# Reading a Binder Interface One Change at a Time

The target is a DUF4258 domain-containing protein from Halobacteriovoraceae.

Target sequence: MRTSEHAINRFKKRIGVELSYEELTEVETLISKQECSELVKWEKGNDVSVYKVKWRELTFYAIYNTEAEKIISFKNLDEDIYIDAEKYFNEY

Starting binder sequence: QSGFTEDEIEDFIENVIINYGGDPKLAFKLIKKVLKLSDQEILDLLEMDGYSRTYKAFKKVIKENQ

The two are predicted to dock like this:
Amino acid sequence: MRTSEHAINRFKKRIGVELSYEELTEVETLISKQECSELVKWEKGNDVSVYKVKWRELTFYAIYNTEAEKIISFKNLDEDIYIDAEKYFNEY
Amino acid sequence: QSGFTEDEIEDFIENVIINYGGDPKLAFKLIKKVLKLSDQEILDLLEMDGYSRTYKAFKKVIKENQ
């Protein structure tokens, strides 16, 4: 699975732990069942949401495709999840 | 800026989509302005990473611009 492979690579890079496909499914299940996971960022019309997830001894952000019920990517808690478009368009 | 690594490109697109995926015209414009990628390069990245609804929305924006 290309998306699952991408998500596992992101977890290793950003969190430092190598997930198996079974472990990735475990984390996805936490989000779909709303257990040990909290929606922290989503807006209407967006197929992507950000969850703060606690899994084992780890806490991290998961970037989640709600329609597919799949994790696309991960971020550690120190990473910025906000961007201000106006700063890029607001030129003198 | 020229010289973005693949990881930096994906991180920026990821951040744009989580913040502006509900406004695909704005999201697409922002990606084009900052990353200087072709329309097809952007579409390929979205498809590869699993942004299925955004991928479809960006295709529509691109078609409307032709």

Every structure and every verdict on binding below comes from computation, not from an experiment.

## 1. Gly22Ser/Tyr51Val

Q: The reference, meaning the best design so far, is at first the starting binder. Its Gly22, in the loop after helix 1, only grazes the target's Lys44, Gly45 and Asn46. Its Tyr51, in a later loop, packs against the target's Val48 and Ile72. What happens with Gly22Ser/Tyr51Val?

A: The pair is expected to be a stronger binder, so Ser22 and Val51 are carried forward in a new reference. Ser22 hydrogen-bonds to the target's Glu43 and packs against Glu43, Gly45 and Asn46. Val51 keeps Ile72 but gives up Val48. A small polar side chain probably suits the charged Glu43, though the two changes are not separated.

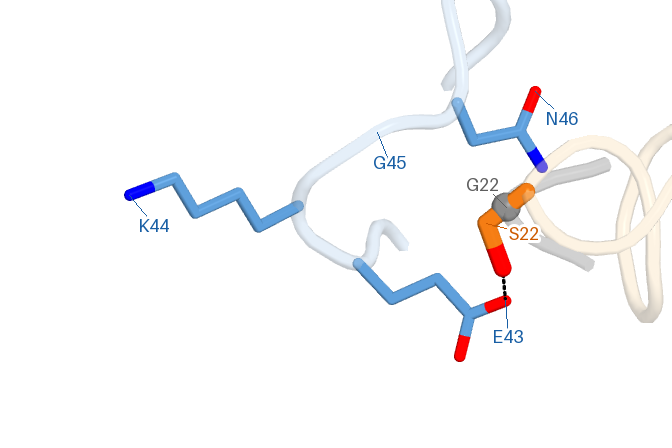
Gly22Ser, with the old side chain in gray, the new one in orange and the target's Glu43, Lys44, Gly45 and Asn46 in blue. Here and below, any dashes link polar atoms that lie close in one sampled model; the discussion ignores those that don't recur across predictions.

## 2. Asn15Gln/Leu30Tyr

Q: Asn15, on helix 1, hydrogen-bonds to the target's Lys75 and to the backbone of Asp80. Leu30, on helix 2, packs against the target's Ala85, Tyr88 and Phe89. Does Asn15Gln/Leu30Tyr help?

A: The modelled interface deteriorates, and the reference stays. Gln15 keeps the bond to Asp80's backbone and packs on Ile81 and Ile83, but loses Lys75. Tyr30 still packs on Ala85 and Phe89, but no longer on Tyr88. The bulkier, more polar tyrosine may fit this greasy patch less well than leucine; the share of each change is unknown.

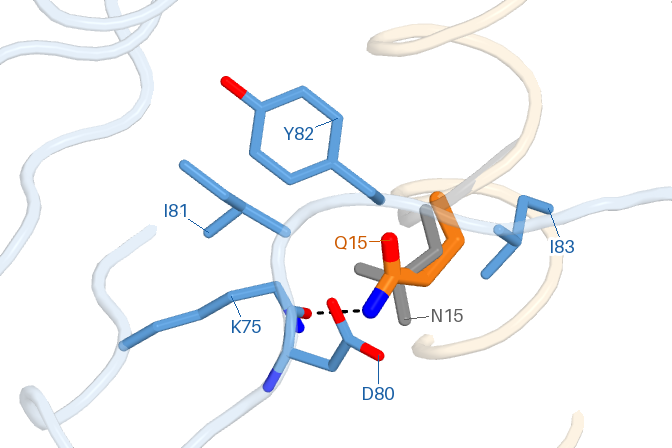
Asn15Gln beside the target's Lys75, Asp80, Ile81, Tyr82 and Ile83.

## 3. Asp7Glu/Tyr20Leu/Lys29Arg

Q: Two of these residues are on helix 1: Asp7 forms salt bridges with the target's Arg10 and Lys13, and Tyr20 packs on Ile83 and Ala85 while hydrogen-bonding to their backbone. Lys29, on helix 2, packs on the target's Phe89. How does Asp7Glu/Tyr20Leu/Lys29Arg compare?

A: This version is expected to be a weaker binder than the reference, which is kept. Glu7 packs on Lys13 without a salt bridge, Leu20 only brushes Glu43 and Ala85, and Arg29 has a looser hold on Phe89. Leucine has no polar group to replace tyrosine's hydrogen bonds, which may be part of the loss.

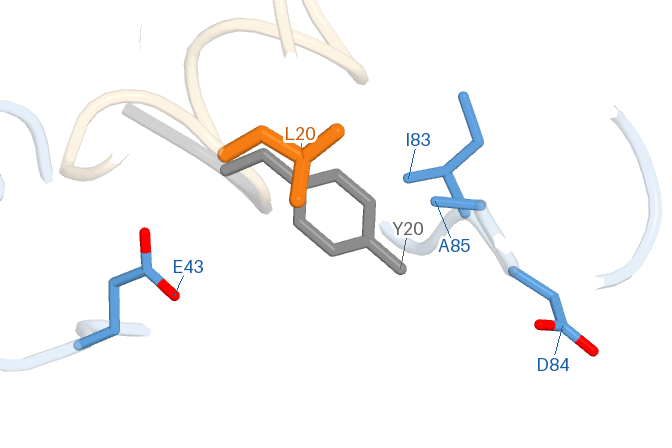
Tyr20Leu beside the target's Glu43, Ile83, Asp84 and Ala85.

## 4. Val16Phe/Gly50Gln

Q: Val16, on helix 1, lies at the edge of the contact, just reaching the target's Ile83. Gly50, in the loop before helix 4, uses its backbone to hydrogen-bond to the target's Thr3 and Asn65. What do a larger ring and a longer side chain do here?

A: They come out as a predicted step down, so the reference is unchanged. Phe16 now packs on Ile83, but the binder's Phe12 lets go of that same residue. Gln50 makes no lasting contact, and both backbone bonds disappear. One possible reading is that two large rings compete for one isoleucine.

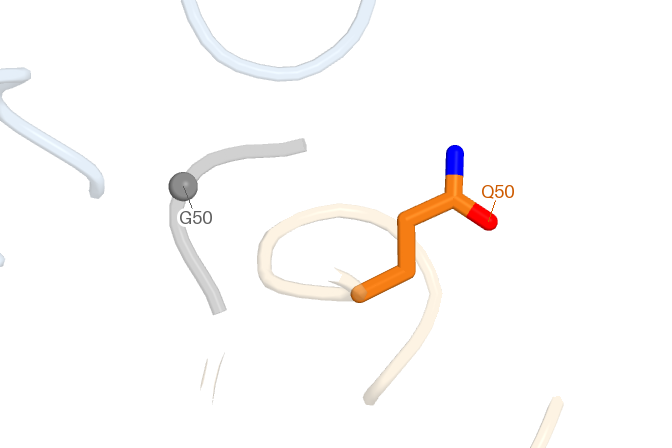
Gly50Gln, with the old binder laid onto the new pose; no target residue is close enough to be drawn.

## 5. Lys29Arg/Asp49Gln

Q: Lys29 returns to the test, again from its place against the target's Phe89. Asp49, in the loop before helix 4, hydrogen-bonds to the target's Thr3 through both backbone and side chain. What does Lys29Arg/Asp49Gln change?

A: Almost nothing: predicted binding is level with the reference, which stays in place. Arg29 packs on Phe89 as lysine did. Gln49 loses the Thr3 bonds and only skims Thr3, His6 and Ile72. Elsewhere, the binder's Glu10 gains a hydrogen bond to His6 and its Asp11 a salt bridge with Lys75, which may make up the difference.

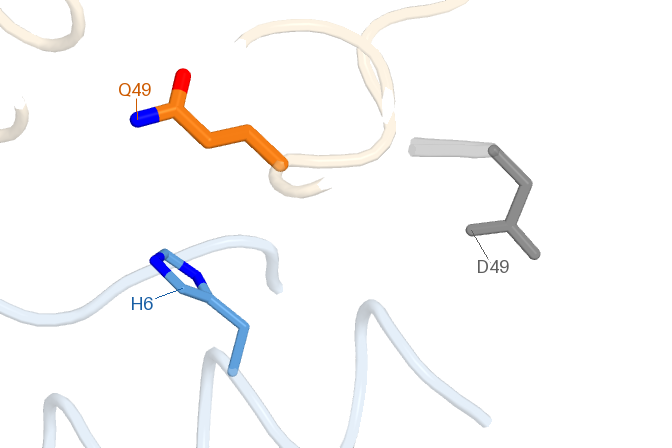
Asp49Gln, with the old binder laid onto the new pose, beside the target's His6.

## 6. Glu10Tyr/Ile17Asp

Q: Both residues are on helix 1. Glu10 forms a salt bridge with the target's Arg10. Ile17 packs on the target's Val48, and its backbone hydrogen-bonds to Asn46. Is Glu10Tyr/Ile17Asp an improvement?

A: The step is expected to give a weaker binder, and the reference holds. Tyr10 packs on the target's His6 but leaves Arg10 without its salt bridge. Asp17 keeps the backbone bond to Asn46 and loses Val48. Tyrosine has no charge to offer an arginine, and a charged aspartate is a poor partner for valine; either could contribute.

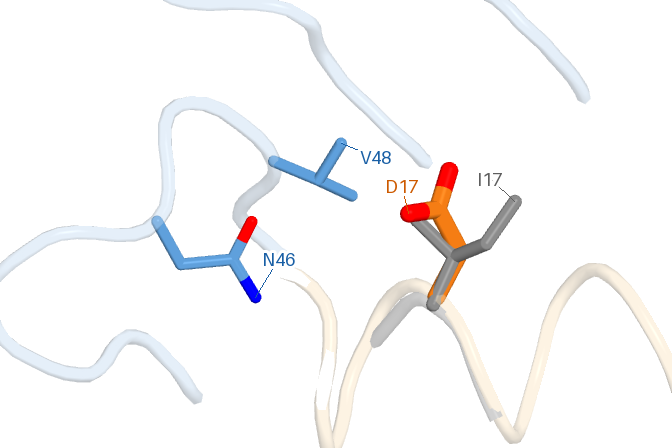
Ile17Asp beside the target's Asn46 and Val48.

## 7. Ile18Arg/Asp49Asn

Q: Ile18, on the inward face of helix 1, packs on the target's Lys41, Val50 and Ile63, with a backbone hydrogen bond to Asn46. Asp49 again starts from its bonds to the target's Thr3. What follows from Ile18Arg/Asp49Asn?

A: The modelled interface deteriorates badly, and the reference remains. Arg18 is not short of contacts: it packs on Val48, Val50, Ile63 and Ile81 and hydrogen-bonds to Ile81's backbone. It also sits close to Lys75, however, and Asn49 merely skims Thr3. A positive charge placed among greasy residues and near a lysine is a likely cost.

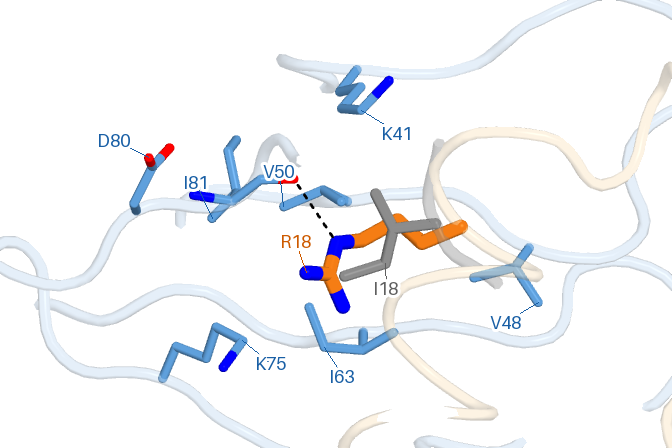
Ile18Arg beside the target's Lys41, Val48, Val50, Ile63, Lys75, Asp80 and Ile81.

## 8. Glu10Asp/Val16Tyr

Q: Glu10 still pairs with the target's Arg10, and Val16 still sits lightly beside Ile83. Glu10Asp keeps the charge on a shorter side chain, while Val16Tyr brings in a large ring. How does the pair fare?

A: Much worse, by prediction, so nothing is carried forward. The model does not settle on a trustworthy placement for this binder, so there are no new contacts to interpret. They cannot say which change is responsible.

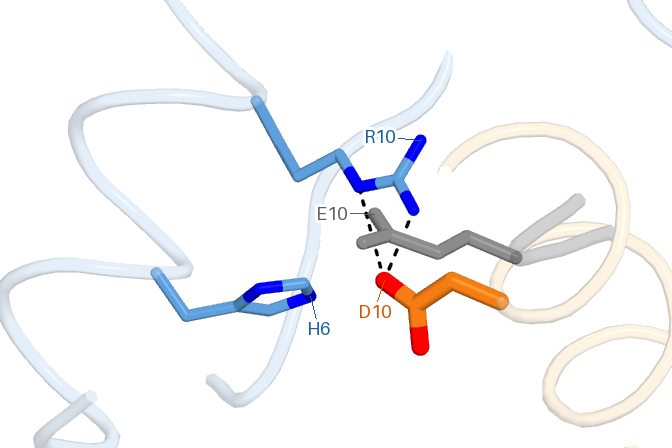
Glu10Asp beside the target's His6 and Arg10.

## 9. Asp11Glu/Phe12Asp

Q: These neighbours are on helix 1. Asp11 forms salt bridges with the target's Arg10 and Arg14 but lies close to the like-charged Glu79. Phe12 packs on the target's Ile83 and Tyr88. Would Asp11Glu/Phe12Asp serve as well?

A: It is expected to be a weaker binder, and the reference is retained. Glu11 loses both salt bridges and remains near Glu79. Asp12 finds no lasting contact, although the binder's Val16 moves onto Ile83. Aspartate cannot replace a greasy ring against Ile83 and Tyr88, which probably accounts for some of the loss.

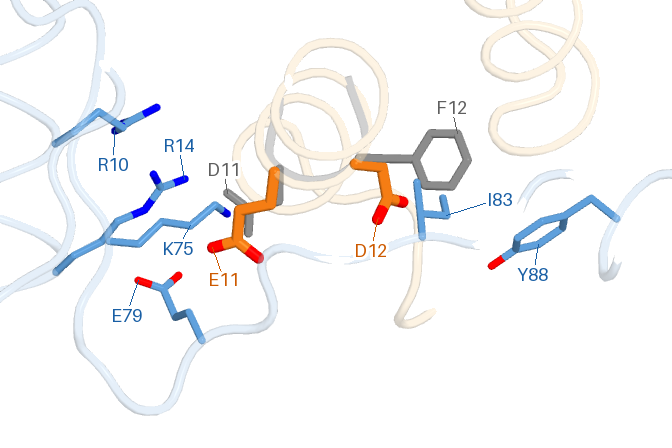
Asp11Glu/Phe12Asp beside the target's Arg10, Arg14, Lys75, Glu79, Ile83 and Tyr88.

## 10. Leu26Ile/Lys60Glu

Q: Leu26, at the start of helix 2, packs on the target's Ala85 and Phe89. Lys60, on helix 4, has no lasting contact with the target. What does Leu26Ile/Lys60Glu do?

A: The modelled interface improves, and Ile26 and Glu60 join Ser22 and Val51 in the new reference. The contacts do not explain why. Ile26 touches Ala85 and Phe89 more lightly than leucine did, and Glu60 is as far from the target as lysine was. The binder's Arg53 gains a hydrogen bond to Gly45's backbone, while Ser22 loses its bond to Glu43.

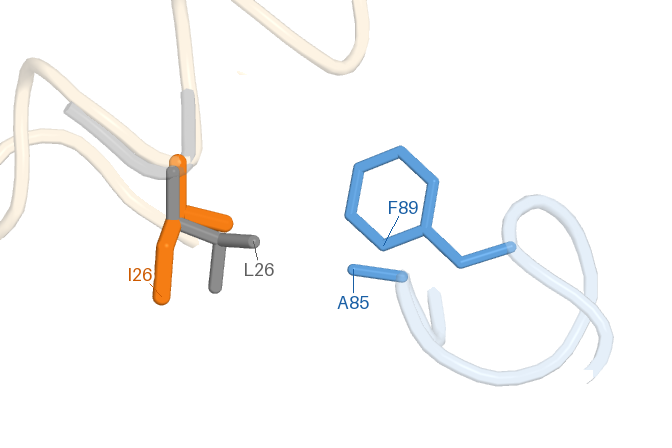
Leu26Ile beside the target's Ala85 and Phe89.

## 11. Met48Pro/Val51Leu

Q: Both positions are in the loop before helix 4. Met48 packs on the target's His6, and Val51 on Ile72. Does Met48Pro/Val51Leu strengthen this edge?

A: Predicted binding falls, and the reference stays. Leu51 actually reaches further, packing on Asp47, Val48, Asn65 and Ile72. Pro48 swaps His6 for Arg2, and on helix 1 the binder's Asp7 loses its salt bridge with Arg10. Since leucine gains contacts, the rigid proline is the likelier problem, but this step alone cannot show it.

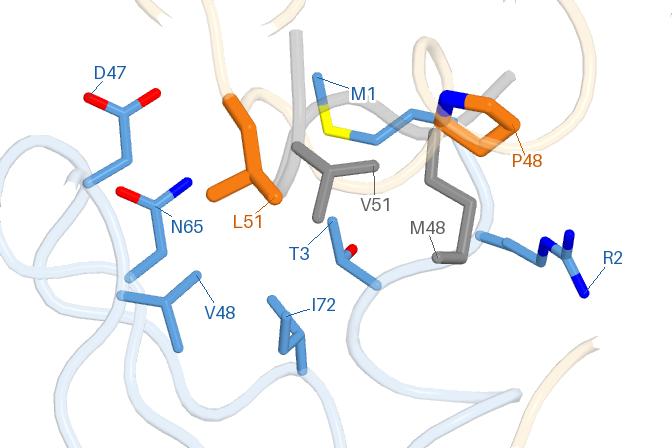
Met48Pro/Val51Leu beside the target's Met1, Arg2, Thr3, Asp47, Val48, Asn65 and Ile72.

## 12. Asp23Arg/Val51Leu

Q: Val51Leu appears again, now with a different partner. Asp23, in the loop after helix 1, has no lasting contact with the target. What does Asp23Arg/Val51Leu bring?

A: The two designs are expected to bind about equally well, so the reference is not replaced. Arg23 forms a salt bridge with the target's Glu43, a natural match of opposite charges, and Leu51 packs on Ile72 as valine did. Against that, Arg53 loses its bond to Gly45's backbone, which may offset the gain.

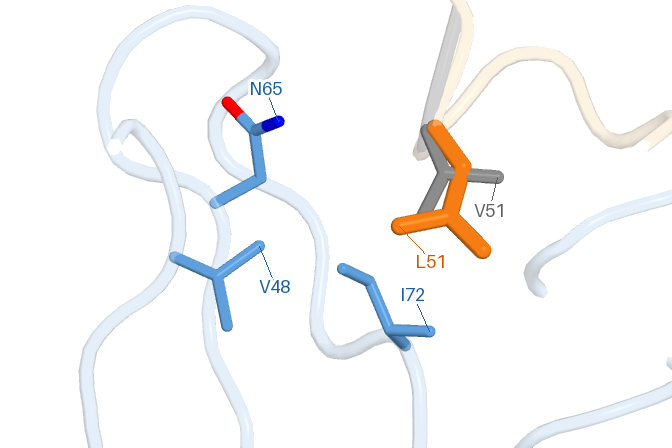
Val51Leu beside the target's Val48, Asn65 and Ile72.

## 13. Glu10Tyr/Tyr20Ile/Asp49His

Q: Glu10 pairs with the target's Arg10. Tyr20 packs on Ile83 and Ala85 and hydrogen-bonds to Ala85's backbone. Asp49 bonds to Thr3. What becomes of these contacts in Glu10Tyr/Tyr20Ile/Asp49His?

A: The triple change is expected to be a weaker binder, leaving the reference as it was. Tyr10 packs on His6 and Arg10 without a salt bridge, and His49 packs on and hydrogen-bonds to His6. Ile20 only grazes Glu43 and Ala85. Like leucine at this position, isoleucine cannot make tyrosine's hydrogen bond, a plausible part of the loss.

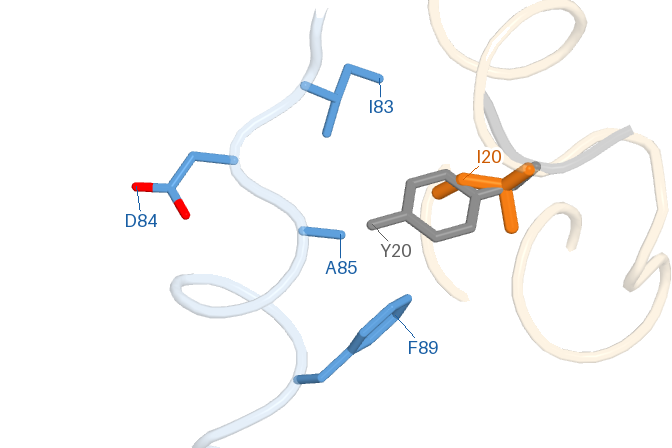
Tyr20Ile beside the target's Ile83, Asp84, Ala85 and Phe89.

## 14. Asn19Met/Tyr20Glu

Q: Asn19, on helix 1, hydrogen-bonds to the target's Lys41 and to Ile81's backbone, and packs on Tyr82 and Ile83. Its neighbour Tyr20 covers Ile83 and Ala85. Can Asn19Met/Tyr20Glu hold this ground?

A: The modelled interface deteriorates by a wide margin, and the reference is kept. Met19 packs on Ile83 alone, with both hydrogen bonds gone, and Glu20 scarcely meets Ala85. Methionine cannot supply asparagine's polar contacts, and a charged glutamate suits a greasy surface poorly. The two effects cannot be told apart here.

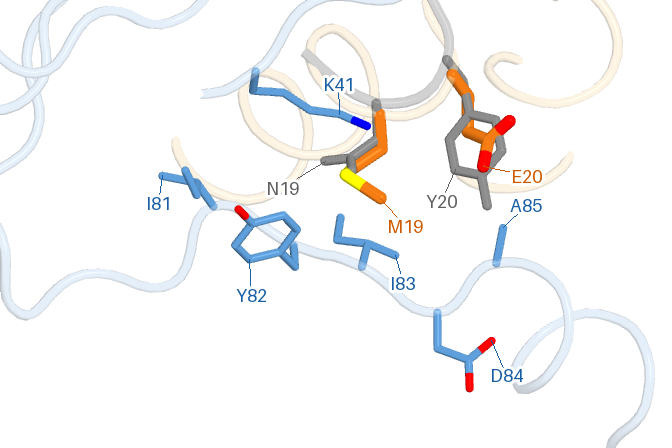
Asn19Met/Tyr20Glu beside the target's Lys41, Ile81, Tyr82, Ile83, Asp84 and Ala85.

## 15. Phe12Leu/Met48Gln

Q: Phe12 packs on the target's Ile83 and Tyr88, and Met48 on His6. Phe12Leu stays greasy but gives up the ring; Met48Gln turns polar. Is that enough?

A: It is expected to bind more weakly, so the reference does not move. Leu12 barely reaches Ile83 and loses Tyr88, while Gln48 just touches Met1. The binder's Val16 and Leu30 both shift onto Ile83 without rescuing the prediction. Leucine's smaller, ringless side chain may simply fill less of the space.

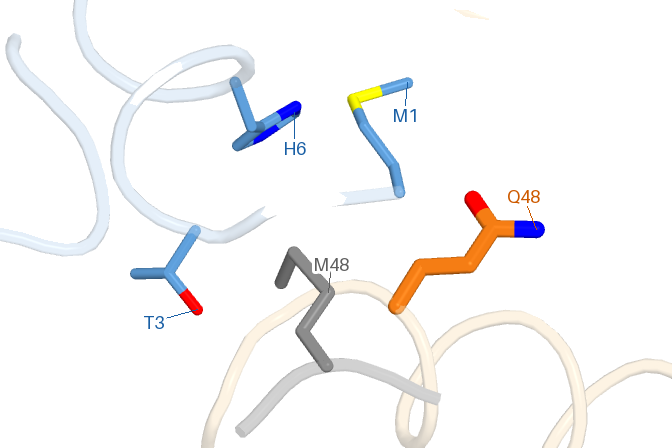
Met48Gln beside the target's Met1, Thr3 and His6.

## 16. Asp11Ser/Asp23Arg/Val51Leu

Q: Asp23Arg/Val51Leu returns with one addition. In the reference, Asp11 forms salt bridges with the target's Arg10, Arg14 and Lys75, yet lies near the like-charged Glu79. What does Asp11Ser add?

A: The triple change is expected to be a stronger binder, and Ser11, Arg23 and Leu51 enter the new reference. Ser11 hydrogen-bonds to Lys75 through both backbone and side chain. Arg23 pairs with Glu43, and Leu51 packs on Ile72. Because the other two changes made no difference by themselves, the gain points to Asp11Ser in their company. Relief from Glu79's repulsion may outweigh the lost salt bridges.

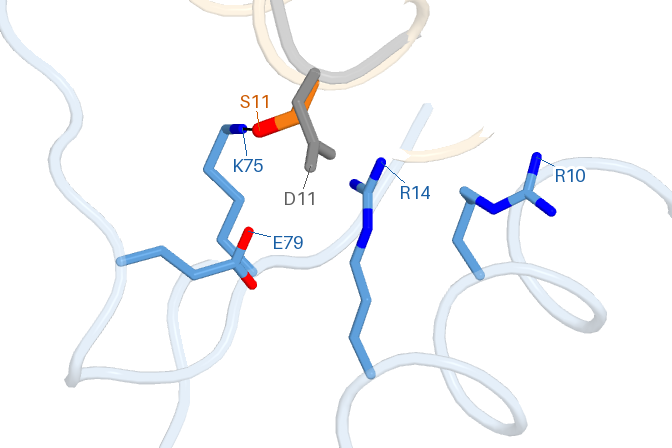
Asp11Ser beside the target's Arg10, Arg14, Lys75 and Glu79.

## 17. Asn15Arg/Asn19Val/Met48Asp

Q: Asn15 hydrogen-bonds to the target's Lys75 and Asp80's backbone, and Asn19 to Lys41 and Ile81's backbone. Met48 packs on Thr3 and His6. What does Asn15Arg/Asn19Val/Met48Asp do to them?

A: The prediction is a weaker binder, and the reference stands. Arg15 packs on Asp80 and bonds to Tyr82's backbone, but loses Lys75. Val19 packs on Tyr82 and Ile83 with no hydrogen bonds. Asp48 gains a salt bridge with Arg2. Valine's lack of a polar group is one likely cost among three changes.

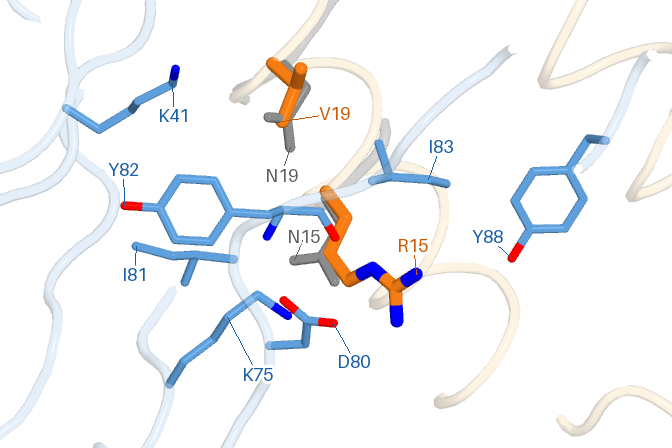
Asn15Arg/Asn19Val beside the target's Lys41, Lys75, Asp80, Ile81, Tyr82, Ile83 and Tyr88.

## The best design

The best design is the reference from step 16, carrying Asp11Ser, Gly22Ser, Asp23Arg, Leu26Ile, Tyr51Leu and Lys60Glu. It is expected to be a far stronger binder than the start.

Best binder sequence: QSGFTEDEIESFIENVIINYGSRPKIAFKLIKKVLKLSDQEILDLLEMDGLSRTYKAFKEVIKENQ

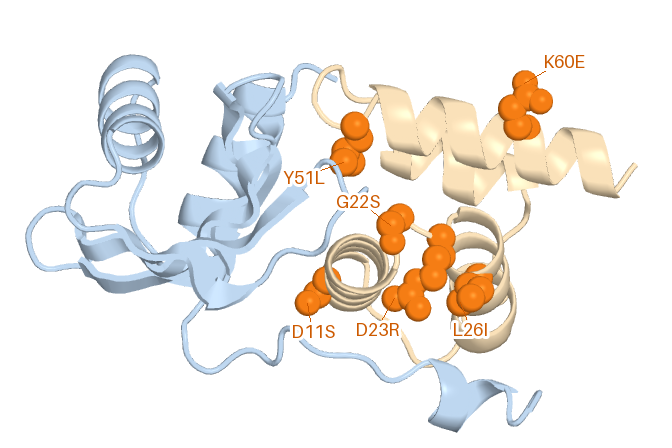
The whole final complex, with the target in pale blue, the binder in pale orange and the side chains that differ from the start as orange spheres.

## What this target wants from a binder

The predictions favor a helix 1 that is both greasy and polar. Phe12 and Tyr20 cover the target's Ile83, with Tyr20 also on Ala85; every replacement tried at either position came with a weaker prediction, though always alongside other changes. Ile18 should stay greasy against Val50 and Ile63. Asn15 and Asn19 are best left as asparagines that hydrogen-bond to Lys75 and Lys41.

Charge should match its surroundings. Glu10 suits the target's Arg10, and Glu14 bridges Arg14 and Lys75. At position 11, near Glu79, serine is favored over an acid. Ser22 and Arg23 both suit Glu43, although Arg23 showed no clear gain without Ser11.

On helix 2, Leu30 fits the patch of Ala85, Tyr88 and Phe89, while Lys29 tolerates arginine in at least one setting. In the loop before helix 4, the predictions favor keeping Met48 and Gly50, and a greasy residue at 51 against Ile72. Position 49 is more forgiving, since glutamine held level there.

Avoid charges on the greasy face, large rings at position 16, and judging a change by its number of contacts: Ile18Arg made plenty and still fell far behind.